Designing a minibinder for a fungal N-alpha-acetyltransferase

The starting design is a 67-residue minibinder with one strand and two helices, set against N-alpha-acetyltransferase 40 from Mortierellaceae, or possibly one domain of it. No experiments stand behind this account: structures and binding effects alike are computed.

Target: MPSILRSFAVDLVELNMKDLYIKSKDGWCRQDKENEMQDKASRYLVTFHGEIPVGMVHFQFVEEETATDRDAQVAYCFEIQVISEYRRRGIGEYLIKLLEMIGKATKMEKVMLTVFKANKDAIKFYIERLDYQYDEISPCVYLSRTQAAGFDYEILSKALSRRTLRDSH

Starting design: MFEVRVYPTGEEDEPDEEKLELIELVVEEFNKAYRESGSYPAISLEELRERYERALRRFRELLRERR

In silico complex, binder last:
């Protein structure tokens, strides 16, 4: 990816998310975000209006832990951001749905992401609008309520291989 | 006019060319449906799914023809 687009992506995450990162246990480090975005496994969807980038998704195909003794192949969304002037036009929704279609085409088991608990609007958007759920490895699922309260994040996911469920009628 | 582009591209170093081709195919069909509908948010999810499924069948047919 051209370095100017990578700078756009890092700048956009900093602009939109820095305050949430600062309040989290991880804090904000621009260099760490730049290194993550330069990973050889990193892939991007970039939305352009003409020649101007206005939104992006940073994702990877990774193996993630499950509640079993096997890892899952997932499309992991590291970042999704849209510049403020282009919000409320459905760009964020369509970028996530496009990632879901990519995940399905590449035979990934689910789309997976980490979200800050403080980002209640994002959690509501994924769960209520996009049909995401808390993943089986999310703190609120696998820990007691008291232990889960010590985490500043949850993990959301959506299964990509939906068949008629025969065993859960 | 909006357009989605995928990175890295096929001209760059990619260890899984078939997976990259699937990604590019999905994105191409998404952009084509947007251009035909005239609006990025106006495209229906049902229409996009149908286009993707048709494109996926065509892609798999092209792979068989190359063998």
């Amino acid at each position: 990816m051209p370095s100017i687009l990578r700078s756009f992506a890092v700048d956009l995450v900093e602009l939109n998310m820095k305050d949430l990162y600062i309040k989290s246990k991880d804090g904000w480090c621009r260099q760490d975000k730049e290194n993550e975005m330069q990973d050889k496994a990193s892939r991007y969807l970039v939305t352009f209006h003409g020649e101007i980038p206005v939104g992006m998704v940073h994702f990877q195909f990774v193996e993630e832990e499950t509640a079993t003794d096997r890892d899952a192949q997932v499309a992991y969304c590291f970042e999704i951001q849209v510049i403020s002037e282009y919000r409320r036009r459905g760009i964020g929704e369509y970028l996530i749905k496009l990632l879901e279609m990519i995940g399905k085409a590449t035979k990934m088991e689910k789309v997976m992401l980490t979200v800050f608990k403080a980002n209640k609007d994002a959690i509501k958007f994924y769960i209520e609008r996009l049909d995401y759920q808390y993943d089986e490895i999310s703190p609120c699922v696998y820990l007691s309520r008291t232990q889960a309260a010590g985490f500043d994040y949850e993990i959301l996911s959506k299964a990509l291989s939906r068949r008629t469920l025969r065993d859960s009628h | 006019m909006f357009e989605v582009r995928v990175y890295p591209t096929g001209e760059e170093d990619e260890p899984d060319e078939e997976k990259l081709e699937l990604i590019e195919l999905v994105v191409e069909e998404f952009n084509k449906a947007y251009r035909e509908s005239g609006s990025y948010p106006a495209i229906s999810l049902e229409e996009l799914r149908e286009r993707y499924e048709r494109a996926l069948r065509r892609f798999r047919e092209l792979l068989r023809e190359r063998r």

The binder's strand pairs with a target strand, with E3, R5 and Y7 making backbone hydrogen bonds to target F48, V46 and Y44. Its first helix lays L22, I23, V26 and F30 along the target helix bearing Y94, L98, M101, I102 and A105. A binder loop and L48 of the second helix also touch that target helix. Each round makes swaps in the parent sequence, the best design so far, and is compared with it.

Round 1. What happens with R5M, Y7I and I23V? Prediction: binding is greatly reduced, and no reliable pose emerges. In the parent, R5 forms a salt bridge with target E51, Y7 lies against target M1, P2, L5 and V46, and I23 meets target R43, F61 and I102. A charge, a ring and some bulk go at once, so their effects cannot be separated.

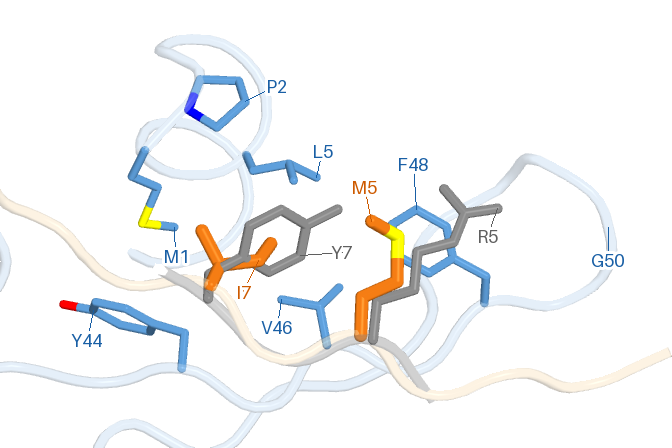
Y7I and R5M near target M1, P2, L5, V46 and F48, with old side chains gray, new ones orange and target residues blue. The close-ups each come from a single predicted structure, whose polar contacts are dashed; the description keeps to bonds found in a majority of the models.

Round 2. How do Y7H, E12P and Y40S fare? Prediction: the variant is expected to be a weaker binder. H7 keeps its backbone bond, but the smaller ring loses target P2 and V46. In the binder's loops, P12 gives up a hydrogen bond to the backbone of target M1, and S40 no longer reaches target I91 and Y94. These losses may outweigh new contacts made by binder T9.

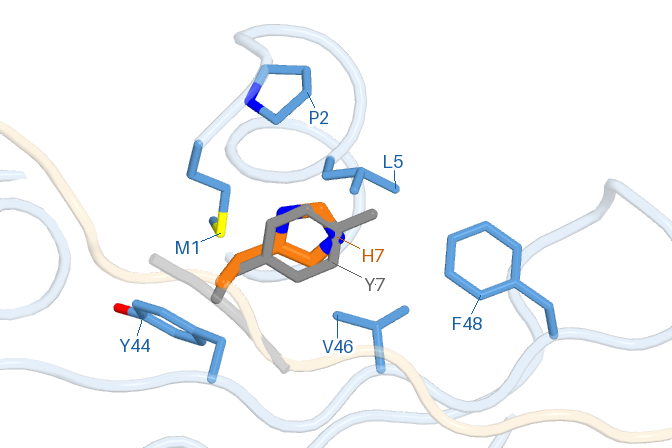
Y7H with target M1, P2, L5, Y44 and V46.

Round 3. What follows from L22D and Y52V, one in each helix? Prediction: binding is essentially unchanged, and the parent stays. D22 still touches target A105 but loses T106. Y52 only grazes target M101 and K104 in this parent, so valine probably has little to forfeit.

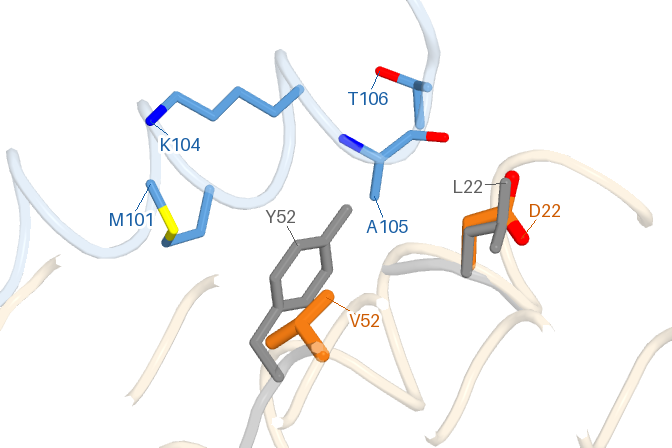
L22D and Y52V with target M101, K104, A105 and T106.

Round 4. What do E3D and R5D do on the strand? Prediction: they destabilize the complex. Both positions keep their backbone bonds, but the salt bridge to target E51 disappears. Aspartate pairs poorly in strands, and D5 puts a negative charge near that glutamate, either of which could contribute.

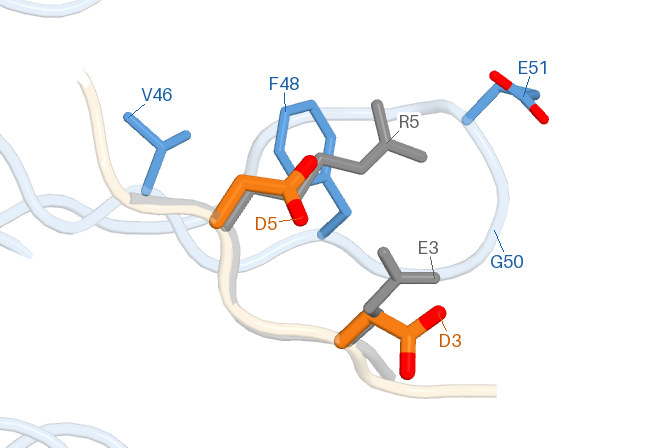
E3D and R5D with target V46, F48 and E51.

Round 5. What is the effect of F2L, E3K and L48M? Prediction: binding is improved, and this becomes the parent sequence. L2 keeps target T47, H49, Y86 and I91, losing only V54. K3 retains the backbone bond to target F48, while M48 on the second helix moves from target M101 to K97. Binder I23 trades target R43 for T106. The contacts do not reveal which swap helps.

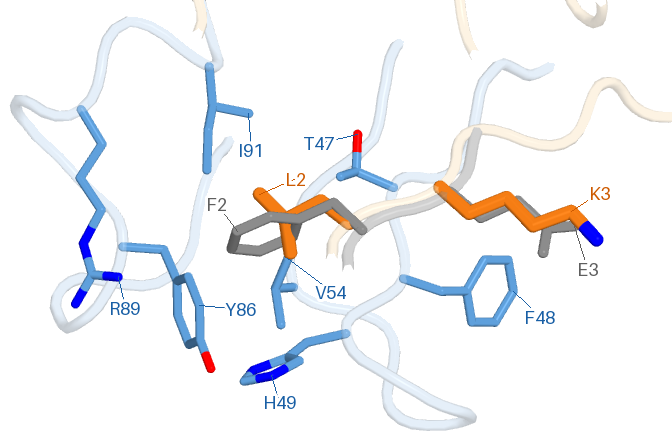
F2L and E3K with target T47, F48, H49, V54, Y86 and I91.

Round 6. How does the complex respond to E14M, P41Y and L56K? Prediction: the design binds far more weakly. Loop residue Y41 adds hydrogen bonds to the backbone of target R88 and G90. However, M14 cannot keep the parent's salt bridge with target R43, K56 leaves target A105, and binder V26 loses target M101 and I102. The new loop contacts apparently fail to repay these losses.

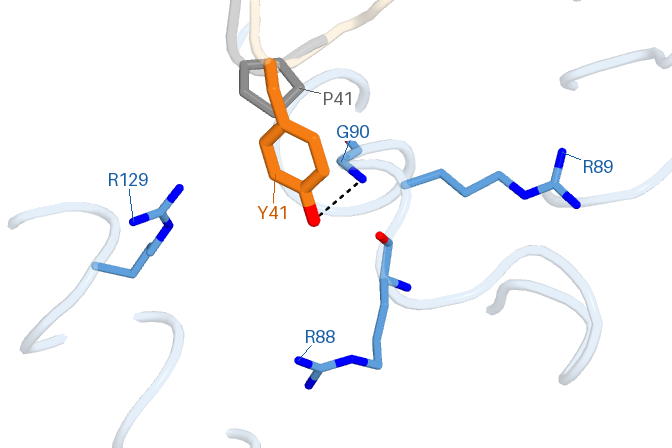
P41Y with target R88, R89 and G90.

Round 7. What comes of F30Y and Y52W? Prediction: the complex is strongly destabilized. Y30 keeps the phenylalanine's contacts with target Y94, L98 and M101. In this parent Y52 rests on target M101, K104 and A105, and tryptophan loses the first of these. Binder I43 and M48 also lose contacts with target Y94 and K97, suggesting that the larger side chains disturb the fit.

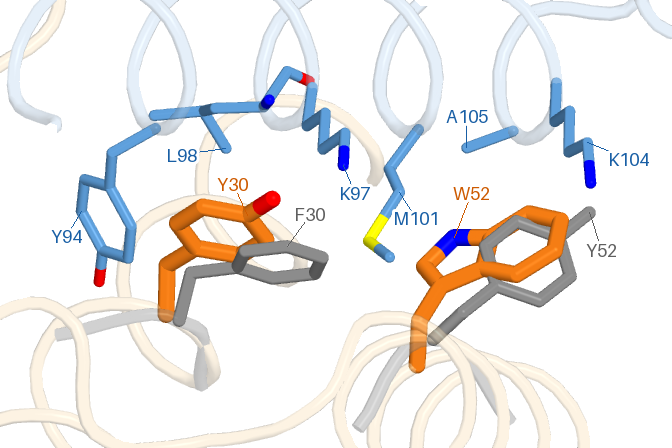
F30Y and Y52W with target Y94, L98, M101, K104 and A105.

Round 8. Where do Y40Q and L45F lead? Prediction: a much weaker binder is expected. The loop's Y40 covers target G90, I91 and Y94, whereas glutamine makes no lasting contact. Position 45 on the binder's second helix stays off the target with either side chain. Losing the ring is the more visible explanation, though an indirect effect of F45 is possible.

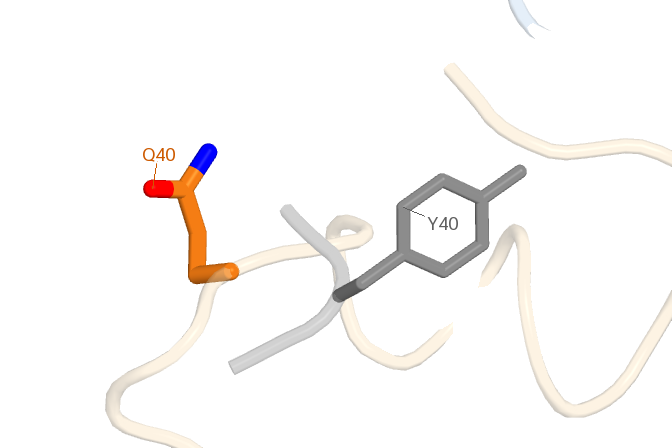
Y40Q, with the old binder laid onto the new pose and no target residue near enough to draw.

Round 9. What about P8Y and F30W? Prediction: binding is reduced. Y8, just past the strand, keeps target R43 and adds a backbone bond to target M1. W30 adds target K97 and another hydrogen bond to target Y94. Meanwhile binder E12 loses its bond to target M1 and E14 its salt bridge to target R43, so a rearranged loop may offset the gains.

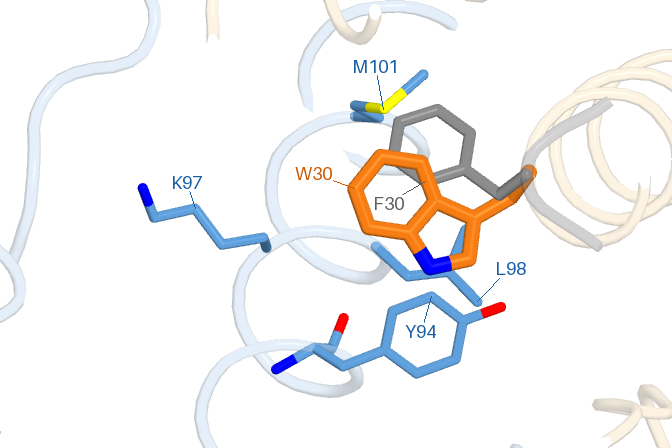
F30W with target Y94, K97, L98 and M101.

Round 10. How do L45M and Y52L play out on the second helix? Prediction: this pair binds more weakly. M45 newly reaches target K97 and M101, but binder M48 loses target K97. L52 holds only target M101, giving up K104 and A105. Leucine may cover this stretch of helix less well than the parent's flat ring.

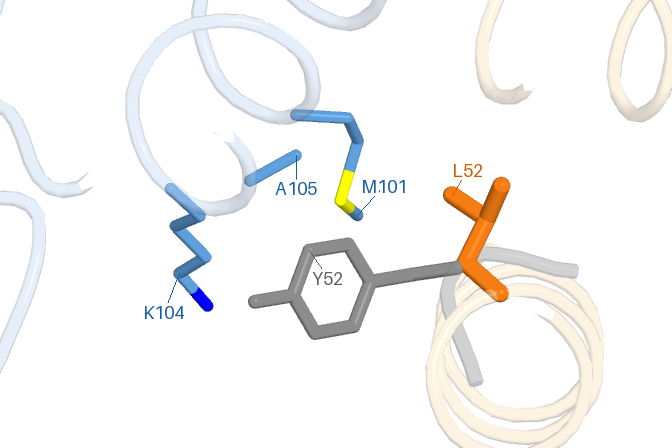
Y52L with target M101, K104 and A105.

Round 11. What do V4I and R5K bring to the strand? Prediction: the design binds more tightly and becomes the parent sequence. I4 meets the same target residues as valine, L45, T47, Y94, L95 and L98, and its extra carbon may fill this largely nonpolar pocket better. K5 keeps the backbone bond and its contact with target F48 but lacks the salt bridge to target E51, which therefore seems dispensable. Neither swap is tested alone.

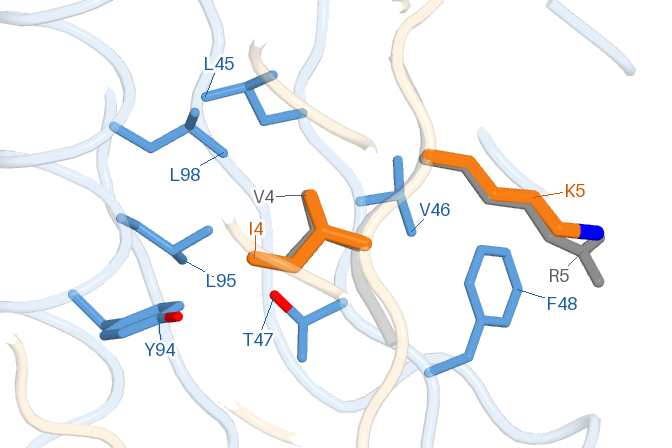
V4I and R5K with target L45, V46, T47, F48, Y94, L95 and L98.

Round 12. What results from M1G and P41A? Prediction: they stabilize the complex, and both are carried forward. The binder's first residue only brushes the target before and after. P41 lies against target R89, G90, I91 and Y94, while alanine merely grazes R89. Binder Y40 now gains target I91 and Y94, and M48 gains Y94, though a few other contacts go. Removing proline may let the loop settle differently.

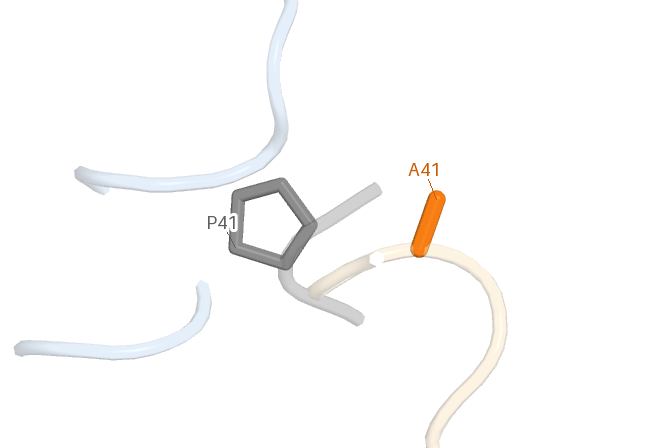
P41A, with the old binder laid onto the new pose and no target residue near enough to draw.

Round 13. How do Y7Q, L22Y and Y52M compare? Prediction: binding is sharply reduced, with no dependable pose. The parent's Y7 touches target M1, P2, L5, V46 and F48, a broad patch that glutamine would probably cover poorly. The other swaps alter two binder residues that meet target A105, so the cause stays uncertain.

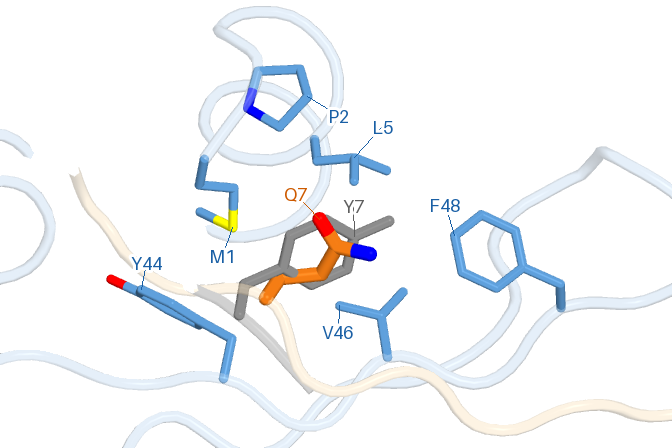
Y7Q with target M1, P2, L5, V46 and F48.

Round 14. What happens with I4L, I23M and L45H? Prediction: the variant is expected to be a far weaker binder, and it cannot be placed with confidence. The parent's I4 sits between the target's strand and helix, I23 meets target F61, I102 and T106, and L45 hardly reaches target K97. Both replacements for isoleucine remain hydrophobic, so shape may matter at these sites, although H45 could also contribute.

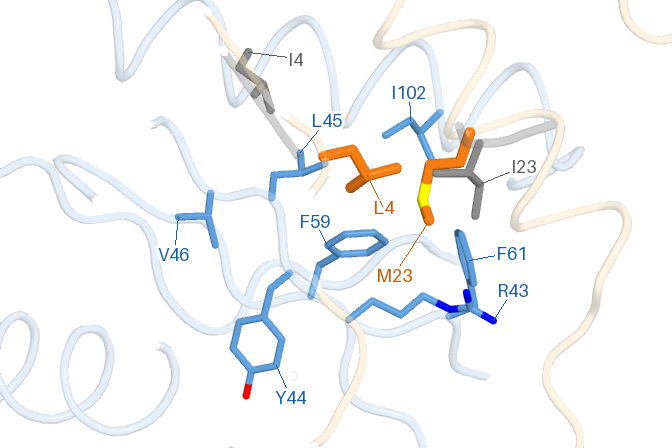
I4L and I23M, laid onto the earlier design's pose, with target L45, V46, F61 and I102.

Round 15. What is the effect of K19Q and I43T? Prediction: the complex is greatly destabilized. Q19, on the first helix, keeps target F61 and T106 and adds a hydrogen bond to target R43. Loop residue T43 still touches target Y94, though it is smaller and more polar than isoleucine. The contacts alone do not explain the drop.

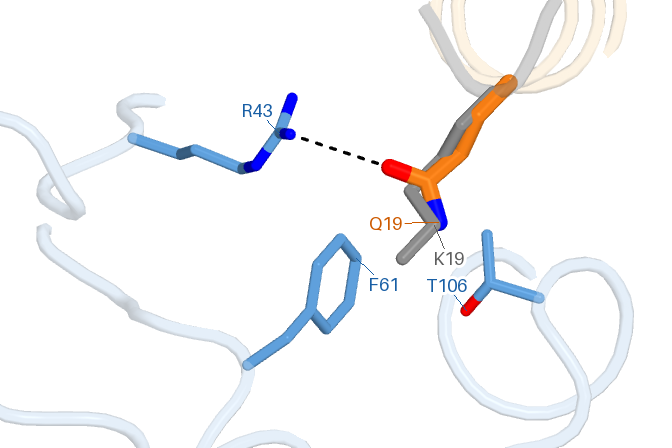
K19Q with target R43, F61 and T106.

Round 16. How do Y7D and L22Q fare? Prediction: the design binds much more weakly, and its pose is unresolved. Aspartate would bring a short, charged side chain to the nonpolar target patch under Y7. Binder L22 touches only target A105, and a polar residue is tolerated there in round 3, so Y7D is the likelier cause.

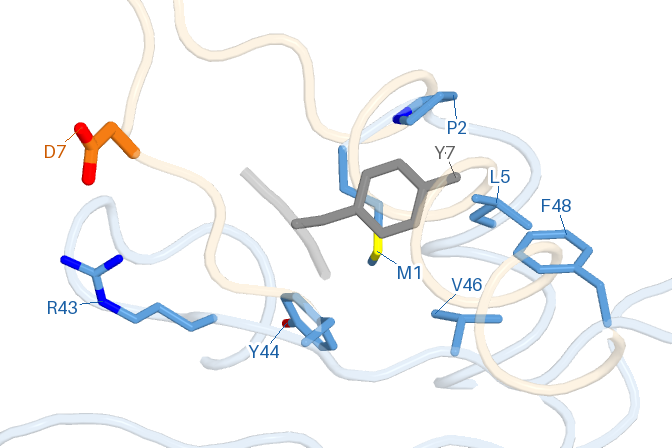
Y7D, laid onto the earlier design's pose, with target M1, P2, L5, V46 and F48.

Round 17. What follows from K19Q and V26I? Prediction: binding is about the same, and the parent is retained. Q19 again bonds to target R43, and I26 touches target I102 just as valine does. This points to I43T as the trouble in round 15, unless V26I is masking a cost of K19Q.

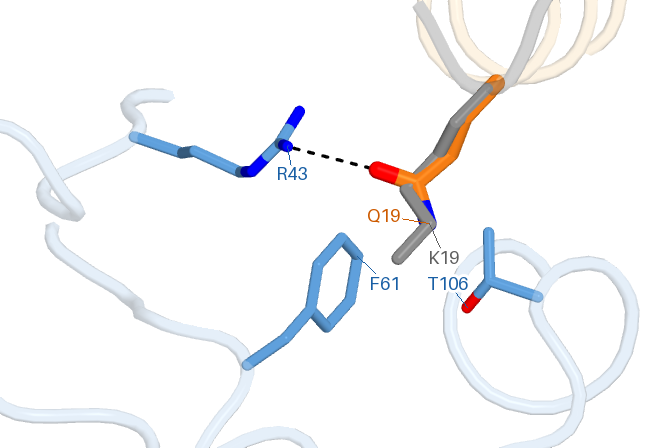
K19Q with target R43, F61 and T106.

Round 18. What comes of L20I, A41V and Y52W? Prediction: binding is greatly reduced. I20 and V41, like the residues they replace, scarcely touch the target. W52 keeps target M101, K104 and A105 and adds a hydrogen bond to the backbone of M101, but binder R49 comes close to target K104. Repulsion between these positive charges may contribute.

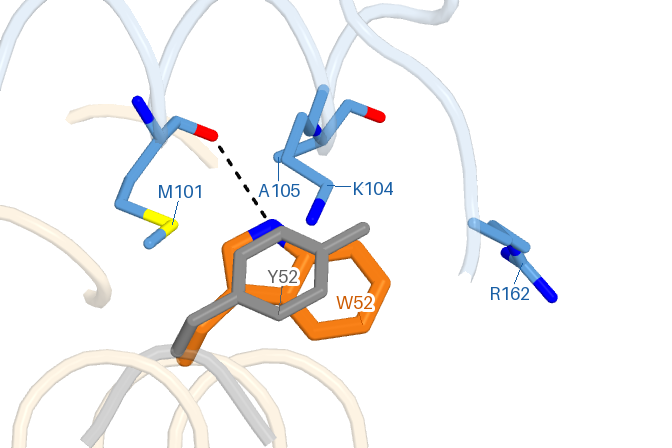
Y52W with target M101, K104 and A105.

The best design overall comes from round 12. It carries M1G, F2L, E3K, V4I, R5K, P41A and L48M, and is predicted to bind far more tightly than the start.

Final design: GLKIKVYPTGEEDEPDEEKLELIELVVEEFNKAYRESGSYAAISLEEMRERYERALRRFRELLRERR

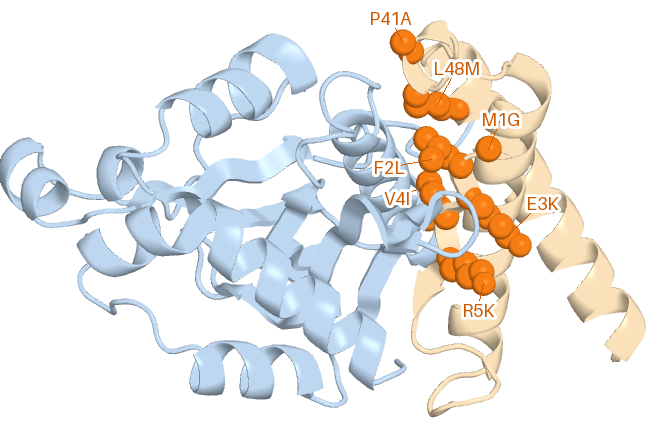
The final complex, with the target pale blue, the binder pale orange and side chains that differ from the start as orange spheres.

What does this target want from a binder? The predictions favor a strand paired with target Y44, V46 and F48, together with nonpolar cover along the target helix from Y94 to T106. Because the swaps come in groups, each preference is an inference. On the binder's strand, the favored pattern is leucine at 2, isoleucine in the pocket at 4, lysines at 3 and 5, and tyrosine at 7 against the target's N-terminal residues. Every variant that replaces Y7 is predicted to bind more weakly, as is the one with aspartates at 3 and 5.

On the binder's first helix, the predictions favor keeping I23 against target F61 and I102, and F30 against target Y94, L98 and M101, while positions 19, 22 and 26 appear more forgiving. In the following loop they favor aromatic Y40, small A41 and hydrophobic I43, and on the second helix M48, Y52 and L56. They discourage polar replacements for binder Y40 or I43, bulk at 41, and larger rings at 30 or 52. Added hydrogen bonds are a poor guide here, since several variants gain them and are still expected to be weaker binders.